The target was a DUF4265 domain-containing protein from Stenotrophomonas. Its site comprised strands bearing both hydrophobic and charged side chains, the neighbouring loops and part of a helix.

Target sequence: MNKAEYVKVAFKLPRGDDGYPPVDWENLWAIPLSDGSYLVDSVPFYVKLISSGDVVAASHVDGQLTFQNFLAAGGHSTVRVIVYEVDRVAELRSKLSGLGCATELSNVPSFFSVDVPPDVNLSAVVNFLERFAGQGVLDYEEASIQHDNGDVLAVDVE

Starting design, a helical minibinder of 91 residues: RRRLRREEARRYFDALRRLKIRIFERVTGIEVDEDFFFDEDDEGLSGEELFERLRRRREDLFGSPEQRRLRRAFSFALLMARVIVDEELAR

This is the structural model for those sequences.
């Protein structure tokens, strides 16, 4: 894919006085569409309820292309993973890639985001994460779940 | 291994407590009390001892199958808060 068309869309984060999220803005890469909307092509670390593959509205505010409104779901789910020991991060990312996920490293070495495309079995990804969480290797949170409920239970199947 | 001074240690744990609560609330949308992660027995524990105590507390609070997201949010908040605070102290 030619990256010459990529732009950054800035998302305002609800950062309170307690330091989380640890930044005031998160920029996501997006592809401008012909109708003037934007196709998100980053895996968010802090933005809630937005996944790679979603379509959003954005406009320039003070010289910055800024998120305005969610337009359409792309069917991707987003999970955020924090790893107890940083030297396990590469292994875990490799295993998630083997399941068909994309991952992005944050500037916090033990923290990465996971994109689960619509054609990837979310139950398999959740079972993988639960296994390693049960071993005390990682913990995770579900930031945006867009997969249909046919492959993922609303509760743990342990 | 370096020891924290008494005042430095108190500031570190106060920062962790506040940040754990904020992360849990932001992830889940559920407001919790200042004492949600606090236990009087936690003072003086080693990092390993505290970790195991918090894991048991998590299971006591959110042990049912339908509470998976809350269990993960609890532990996510603990670890993410530590990483953020440790990064701030390293500056």
């Amino acid at each position: 894919m030619n990256k010459a068309e990529y732009v950054k869309v800035a998302f305002k984060l609800p950062r309170g006085d307690d330091g989380y999220p640890p930044v005031d803005w998160e920029n996501l890469w997006a592809i401008p569409l012909s109708d003037g909307s934007y196709l998100v092509d980053s895996v968010p670390f802090y933005v809630k309820l937005i996944s790679s593959g979603d379509v959003v509205a954005a406009s320039h505010v003070d010289g910055q292309l800024t998120f305005q409104n969610f337009l359409a779901a792309g069917g991707h789910s987003t999970v955020r993973v924090i790893v107890y020991e940083v030297d396990r991060v590469a292994e875990l990312r490799s295993k998630l890639s083997g399941l068909g996920c994309a991952t992005e490293l944050s500037n916090v070495p033990s923290f990465f985001s996971v994109d689960v495309p619509p054609d990837v079995n979310l139950s398999a990804v959740v079972n993988f994460l639960e296994r390693f969480a049960g071993q005390g290797v990682l913990d995770y949170e579900e930031a945006s779940i867009q997969h249909d409920n046919g492959d993922v239970l609303a509760v743990d199947v342990e | 291994r370096r020891r924290l001074r008494r005042e430095e240690a108190r500031r570190y744990f106060d920062a962790l407590r506040r940040l754990k609560i904020r992360i849990f609330e932001r992830v889940t949308g559920i407001e919790v009390d200042e004492d949600f992660f606090f236990d009087e027995d936690d003072e003086g524990l080693s990092g390993e001892e505290l970790f195991e105590r918090l894991r048991r507390r998590r299971e006591d609070l959110f042990g049912s199958p339908e509470q998976r997201r809350l269990r993960r949010a609890f532990s996510f908040a603990l670890l993410m808060a530590r990483v953020i605070v440790d990064e701030e102290l390293a500056r």

All structures and binding effects described here were computed, and none was measured. At the outset, the binder's first helix lay against the target loop around Tyr20, while its third helix crossed the target's Ile82, Phe111 and the acidic strand from Asp139 to Glu142. Each step was made on the best design so far.

Step 1 introduced Val27→Trp in the first helix, and the binder became a much weaker one in the prediction. Val27 had rested against target Glu141, with its backbone hydrogen-bonded to target Lys48. The variant could not be placed reliably, which suggested that the site had no room for an indole ring.

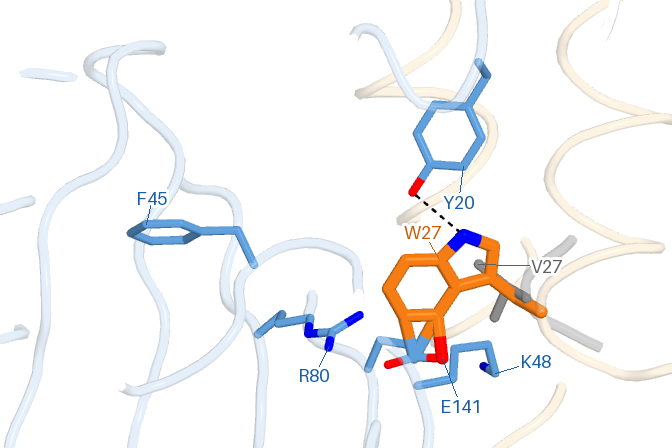
Val27→Trp beside target Tyr20, Lys48 and Glu141, with the old side chain gray, the new one orange and target residues blue. These views use one predicted model apiece and draw its polar contacts as dashes; the text counts only contacts that most of the models share.

In step 2, Val27→Glu appeared to impair predicted binding severely. Again no dependable complex emerged. A carboxylate beside target Glu141 may have been repelled, so both replacements pointed to a preference for a compact, uncharged side chain.

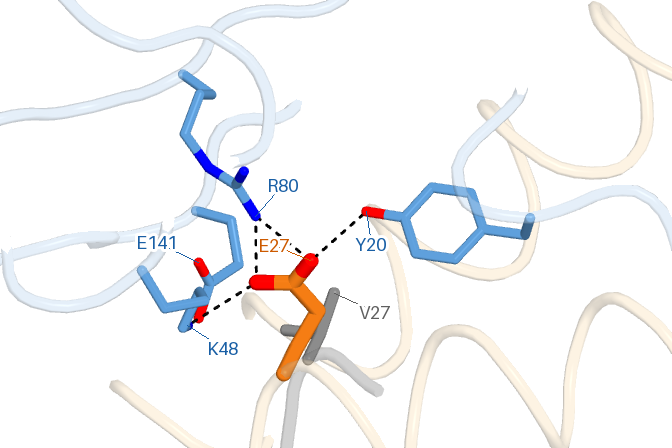
Val27→Glu beside target Tyr20, Lys48, Arg80 and Glu141.

In step 3, Arg26→Tyr, Arg55→Lys and Arg72→Ser together were a strongly affinity-enhancing change in the model. Arg26, in the first helix, had lain against target Pro14 and Tyr20. Tyrosine gave up a hydrogen bond to the Pro14 backbone but kept that packing, extended it to target Pro21 and Lys48, and hydrogen-bonded to the backbone of target Tyr46. An aromatic ring with a polar tip suits such a surface of prolines and exposed backbone.

In the third helix, Ser72 still touched target Tyr140 but lacked the arginine's salt bridges to Glu130 and Asp139, while Lys55 in the second helix only grazed target Tyr84. The tyrosine was a plausible source of the gain, though it was not tested alone. All three substitutions were carried forward.

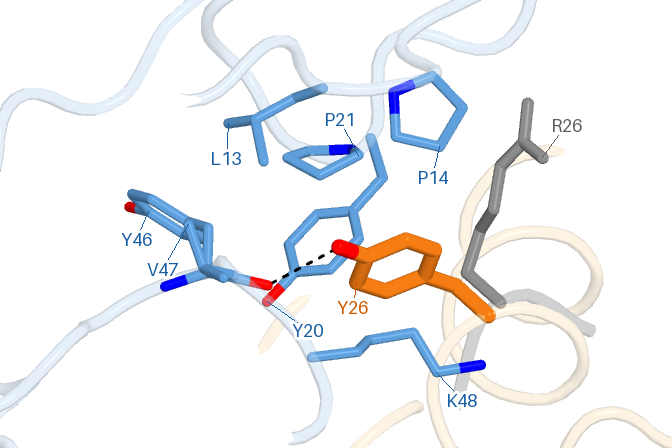
Arg26→Tyr among target Pro14, Tyr20, Pro21, Tyr46 and Lys48.

The step 4 mutant carried Arg22→Phe, Ala73→His and Val83→Ser; its predicted binding was greatly diminished. Binder Arg22 had hydrogen-bonded to the target backbone at Pro14 and Tyr20, which a phenyl ring cannot do. In the third helix, Val83 had covered target Ile82 and Ala73 had brushed Tyr140. With no reliable structure, the damage could not be apportioned.

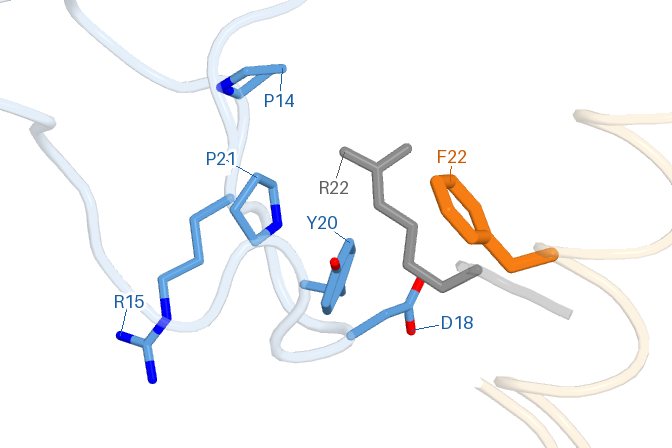
Arg22→Phe, laid onto the earlier design's pose, near target Pro14, Asp18 and Tyr20.

Step 5 assessed Arg11→Glu, and the variant was predicted to bind about as strongly as the best design so far. Neither side chain at this first-helix position made a lasting target contact, which probably explained why charge reversal was tolerated. It was not kept.

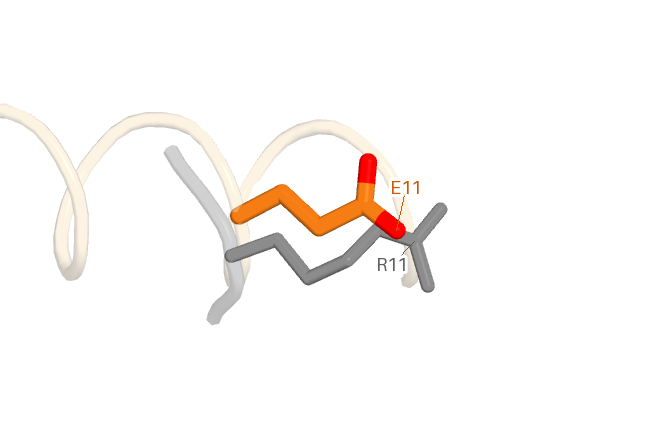
Arg11→Glu, with no target residue close enough to draw.

Step 6 tried Phe36→Glu, Leu54→Val and Glu87→Ala, and modelled binding rose. Binder positions 36, in a loop, and 54, in the second helix, had no steady target contact before or after. Ala87 lost the glutamate's contact with target Val108, and binder Phe51 left target Tyr84. The contacts did not explain the gain, but all three substitutions were retained.

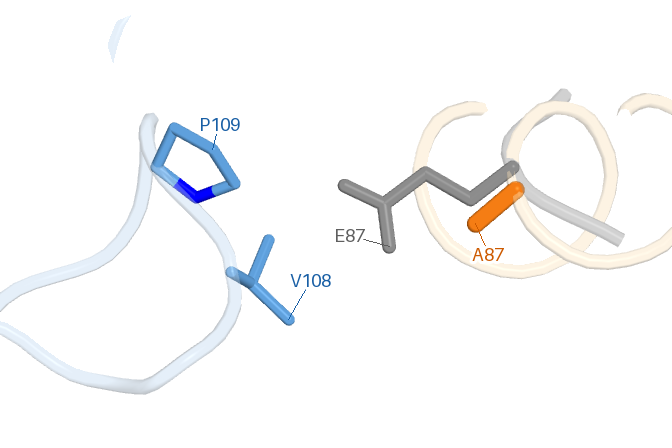
Glu87→Ala beside target Val108 and Pro109.

Once Leu19→Ala was introduced in step 7, predicted binding was neither tighter nor weaker. This first-helix leucine had only skimmed target Asp18, Gly19 and Tyr20, so the loss of those contacts apparently cost little. Leucine stayed.

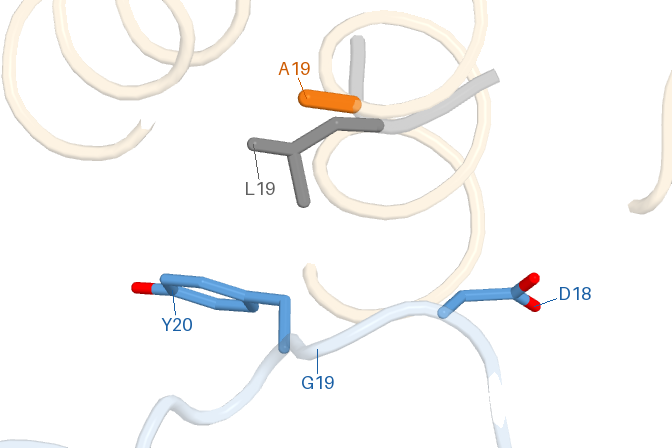
Leu19→Ala beside target Asp18, Gly19 and Tyr20.

In step 8, Leu19→Phe, Tyr26→Phe and Phe76→Arg appeared to impair computed binding greatly. No trustworthy arrangement was found. Binder Phe76 had sat among target Arg80, Ile82, Phe111 and Asp139 to Glu141, where arginine would presumably put a charge against hydrophobic groups and near another arginine. Phe26 also lacked the hydroxyl suited to bonding with the target's Tyr46 backbone, so no single substitution could be blamed.

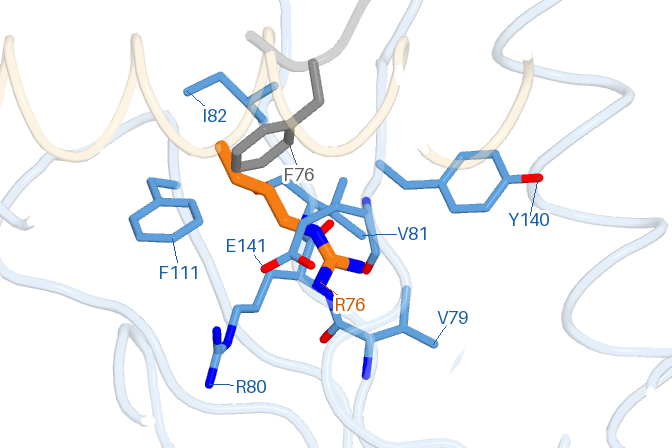
Phe76→Arg, laid onto the earlier design's pose, among target Arg80, Ile82, Phe111 and Tyr140.

In step 9, Arg22→Ile, Ile23→Val and Val83→Trp were predicted to be a strongly affinity-reducing change. The variant had no dependable placement. Possible causes were the loss of Arg22's hydrogen bonds to the target loop, a shorter reach from binder position 23 to target Tyr20, and crowding of target Ile82 by tryptophan.

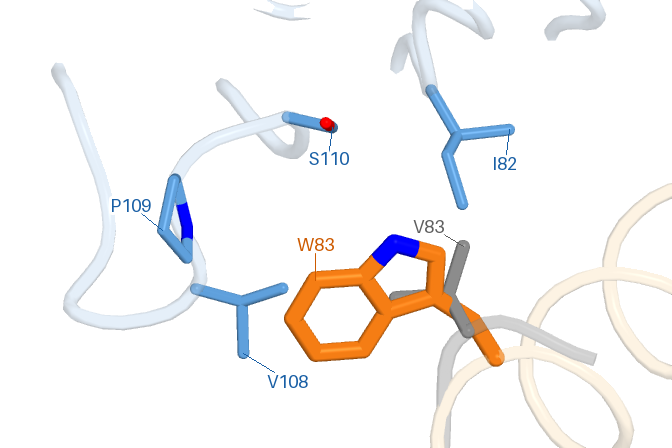
Val83→Trp near target Ile82, Val108, Pro109 and Ser110.

The step 10 mutant combined Leu19→Phe, Arg69→His and Ser75→Asp; predicted binding was preserved. Phe19 settled against target Gly19, His69 grazed target Glu142 as arginine had, and Asp75 placed a like charge beside target Asp139. These effects may have been small or may have cancelled, and the set was not adopted.

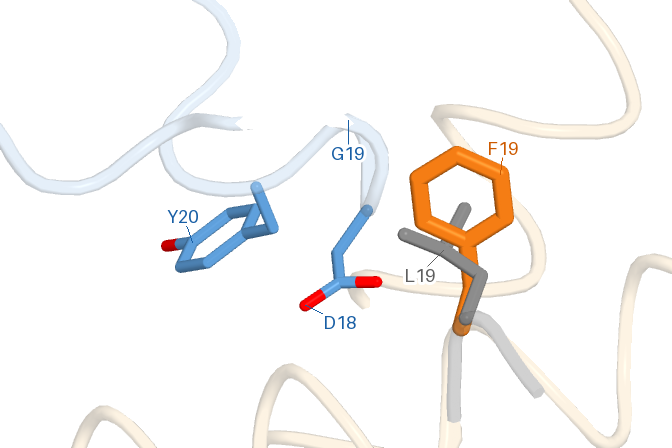
Leu19→Phe beside target Asp18, Gly19 and Tyr20.

Step 11 assessed Asp35→Ser, which was computed to bind more strongly than the best design so far. Neither residue at this loop position engaged the target. Elsewhere, binder Phe51 and Lys55 gained packing and a hydrogen bond, respectively, with target Tyr84, and binder Arg69 formed a salt bridge with target Glu142. The benefit therefore seemed indirect, and Ser35 was kept.

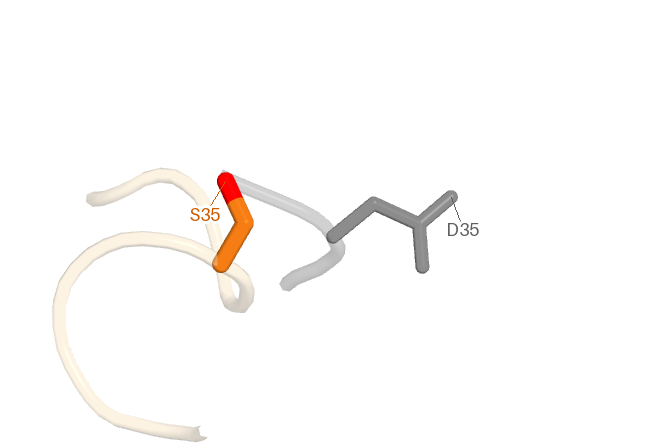
Asp35→Ser, with no target residue near enough to show.

Step 12 tried Lys20→Val in the first helix, and binding rose according to the model. Neither side chain held a steady target contact, so the interface offered no explanation. Val20 was carried forward.

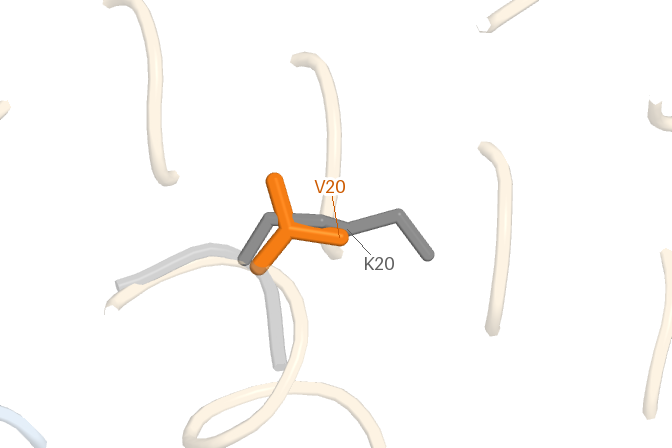
Lys20→Val, with no target residue within drawing distance.

Once step 13 introduced Tyr26→Val, Val27→Arg and Ala73→Tyr, the binder became much weaker in the prediction. Val26 still touched target Tyr20 and Pro21 but lost the packing on Pro14 and Lys48 and the hydrogen bond to Tyr46. Arg27 gained a salt bridge to target Glu141 and new hydrogen bonds, yet approached the like charge of target Arg80. Tyr73 added contacts with target Glu141 and Glu142. The new interactions apparently could not offset the lost ring, the repulsion, or both.

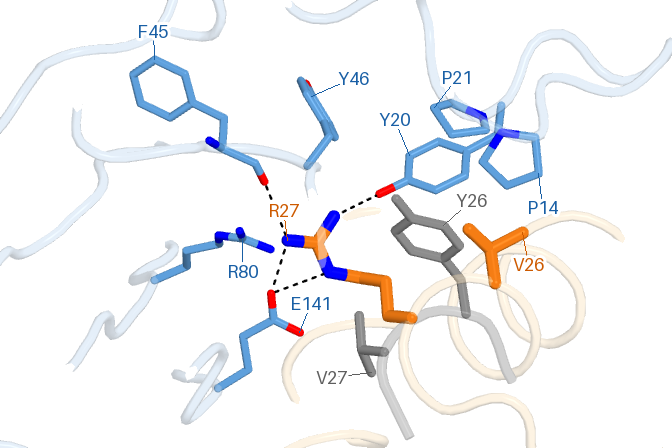
Tyr26→Val and Val27→Arg among target Pro14, Tyr20, Pro21, Arg80 and Glu141.

In step 14, Phe76→Gly appeared to impair modelled binding severely. The ring's broad contact with the target strands shrank to a faint touch on Ile82 and Asp139. Made alone, this substitution showed the importance of Phe76, probably through its packing, although glycine may also have destabilized the third helix.

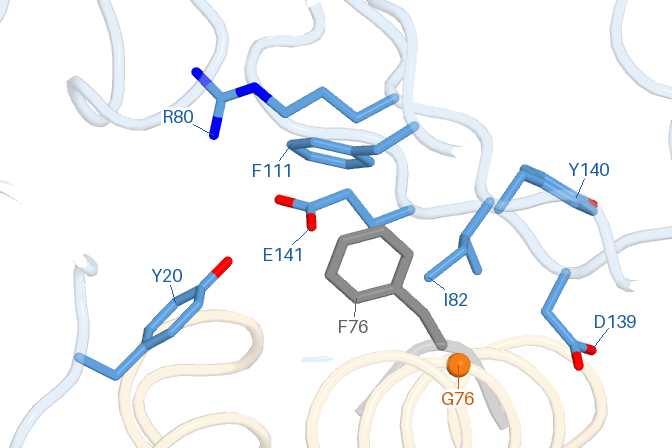
Phe76→Gly among target Arg80, Ile82, Phe111, Asp139, Tyr140 and Glu141.

In step 15, Phe51→Val, Lys55→Glu and Ala73→Val were a strongly affinity-reducing change in the computed complex. Val51 no longer reached target Tyr84, and Glu55 lost the lysine's hydrogen bond to it, while Val73 merely brushed target Tyr140 and Glu141. This suggested, without isolating the effect, that the second helix's hold on Tyr84 mattered.

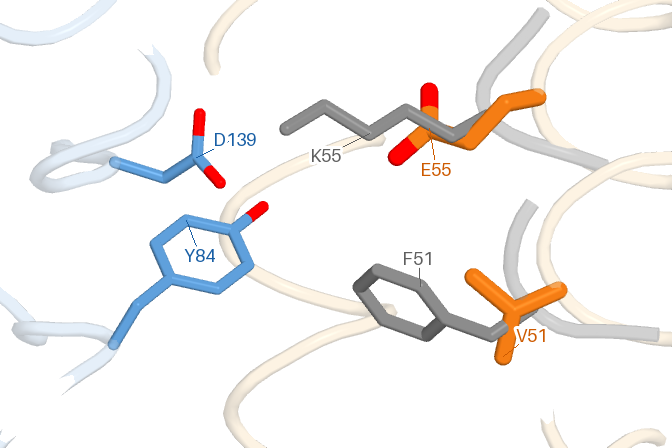
Lys55→Glu and Phe51→Val near target Tyr84 and Asp139.

The step 16 mutant was Ser72→Thr; its computed binding was preserved. Threonine lay against target Tyr140 as serine had, so the extra methyl group seemed to be tolerated without benefit. Serine remained.

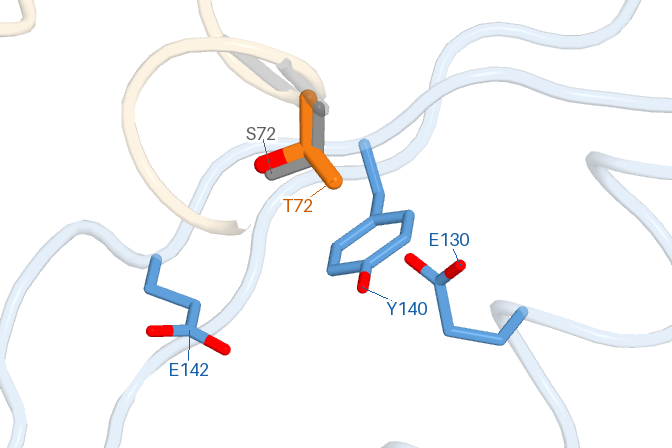
Ser72→Thr beside target Glu130, Tyr140 and Glu142.

Step 17 assessed Arg22→Lys, Lys55→Met and Arg82→Ala, a variant predicted to bind less strongly than the best design so far. Lys22 kept a salt bridge to target Asp18 but lost the arginine's packing and its hydrogen bonds to the target backbone, hinting that charge alone was insufficient. Binder residues 51, 55 and 82 also lost contact with target Tyr84, which offered another explanation.

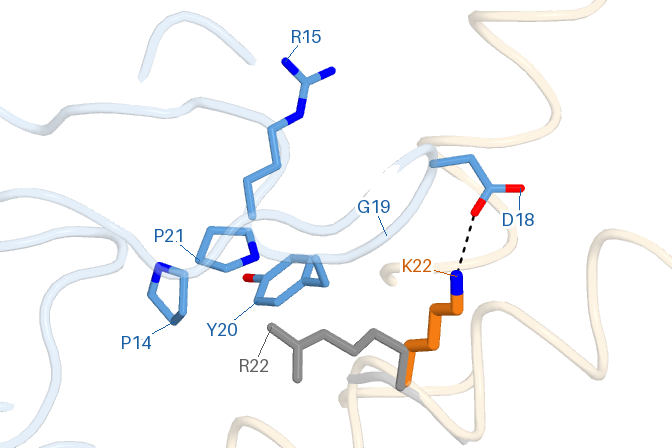
Arg22→Lys beside target Pro14, Asp18 and Tyr20.

Step 18 tried Arg68→Lys, Ser72→Ala and Leu79→Val in the third helix, and modelled binding dropped. Arg68 had touched target Val126 and Glu130, hydrogen-bonded to Tyr140 and paired with Glu142; lysine kept only the Glu130 contact. Ala72 still met target Tyr140, and Val79 still met target Ile82 and Tyr84 while adding Asp139. Loss of the guanidinium group was thus a likely, though unproven, cause.

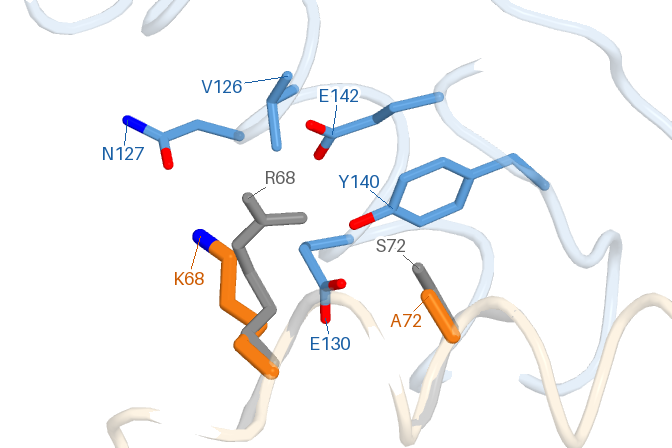
Arg68→Lys and Ser72→Ala near target Val126, Glu130, Tyr140 and Glu142.

The best design overall was that of step 12, with a confidently modelled interface and far better predicted binding than the start. It carried Lys20→Val, Arg26→Tyr, Asp35→Ser, Phe36→Glu, Leu54→Val, Arg55→Lys, Arg72→Ser and Glu87→Ala.

Final sequence: RRRLRREEARRYFDALRRLVIRIFEYVTGIEVDESEFFDEDDEGLSGEELFERVKRRREDLFGSPEQRRLRSAFSFALLMARVIVDAELAR

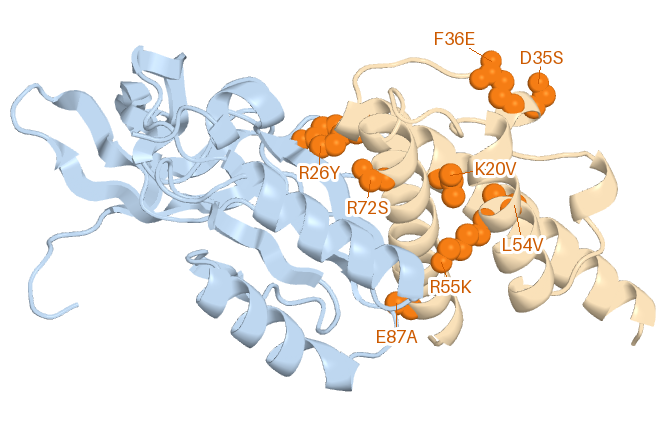
The final complex, with the target pale blue, the binder pale orange and side chains that differ from the start as orange spheres.

For this target, the predictions favored a binder with aromatic anchors: Phe76 against target Ile82, Phe111 and Tyr140, and Tyr26 against target Pro14, Tyr20 and Pro21. Hydrophobic binder residues Ile23, Leu79, Met80 and Ile84 completed the packing, and position 27 did best as a compact valine. Evidence from combined substitutions also favored arginine at binder positions 22 and 68, where it supplied both charge and hydrogen bonds, and Phe51 and Lys55 against target Tyr84. A small side chain sufficed at binder position 72, positions 11 and 19 were tolerant, and Val20 and Ser35 helped without steady target contact. The predictions disfavored bulk or charge at position 27, removal of either aromatic anchor, and combinations that replaced Arg22 or Arg68 with lysine or released target Tyr84.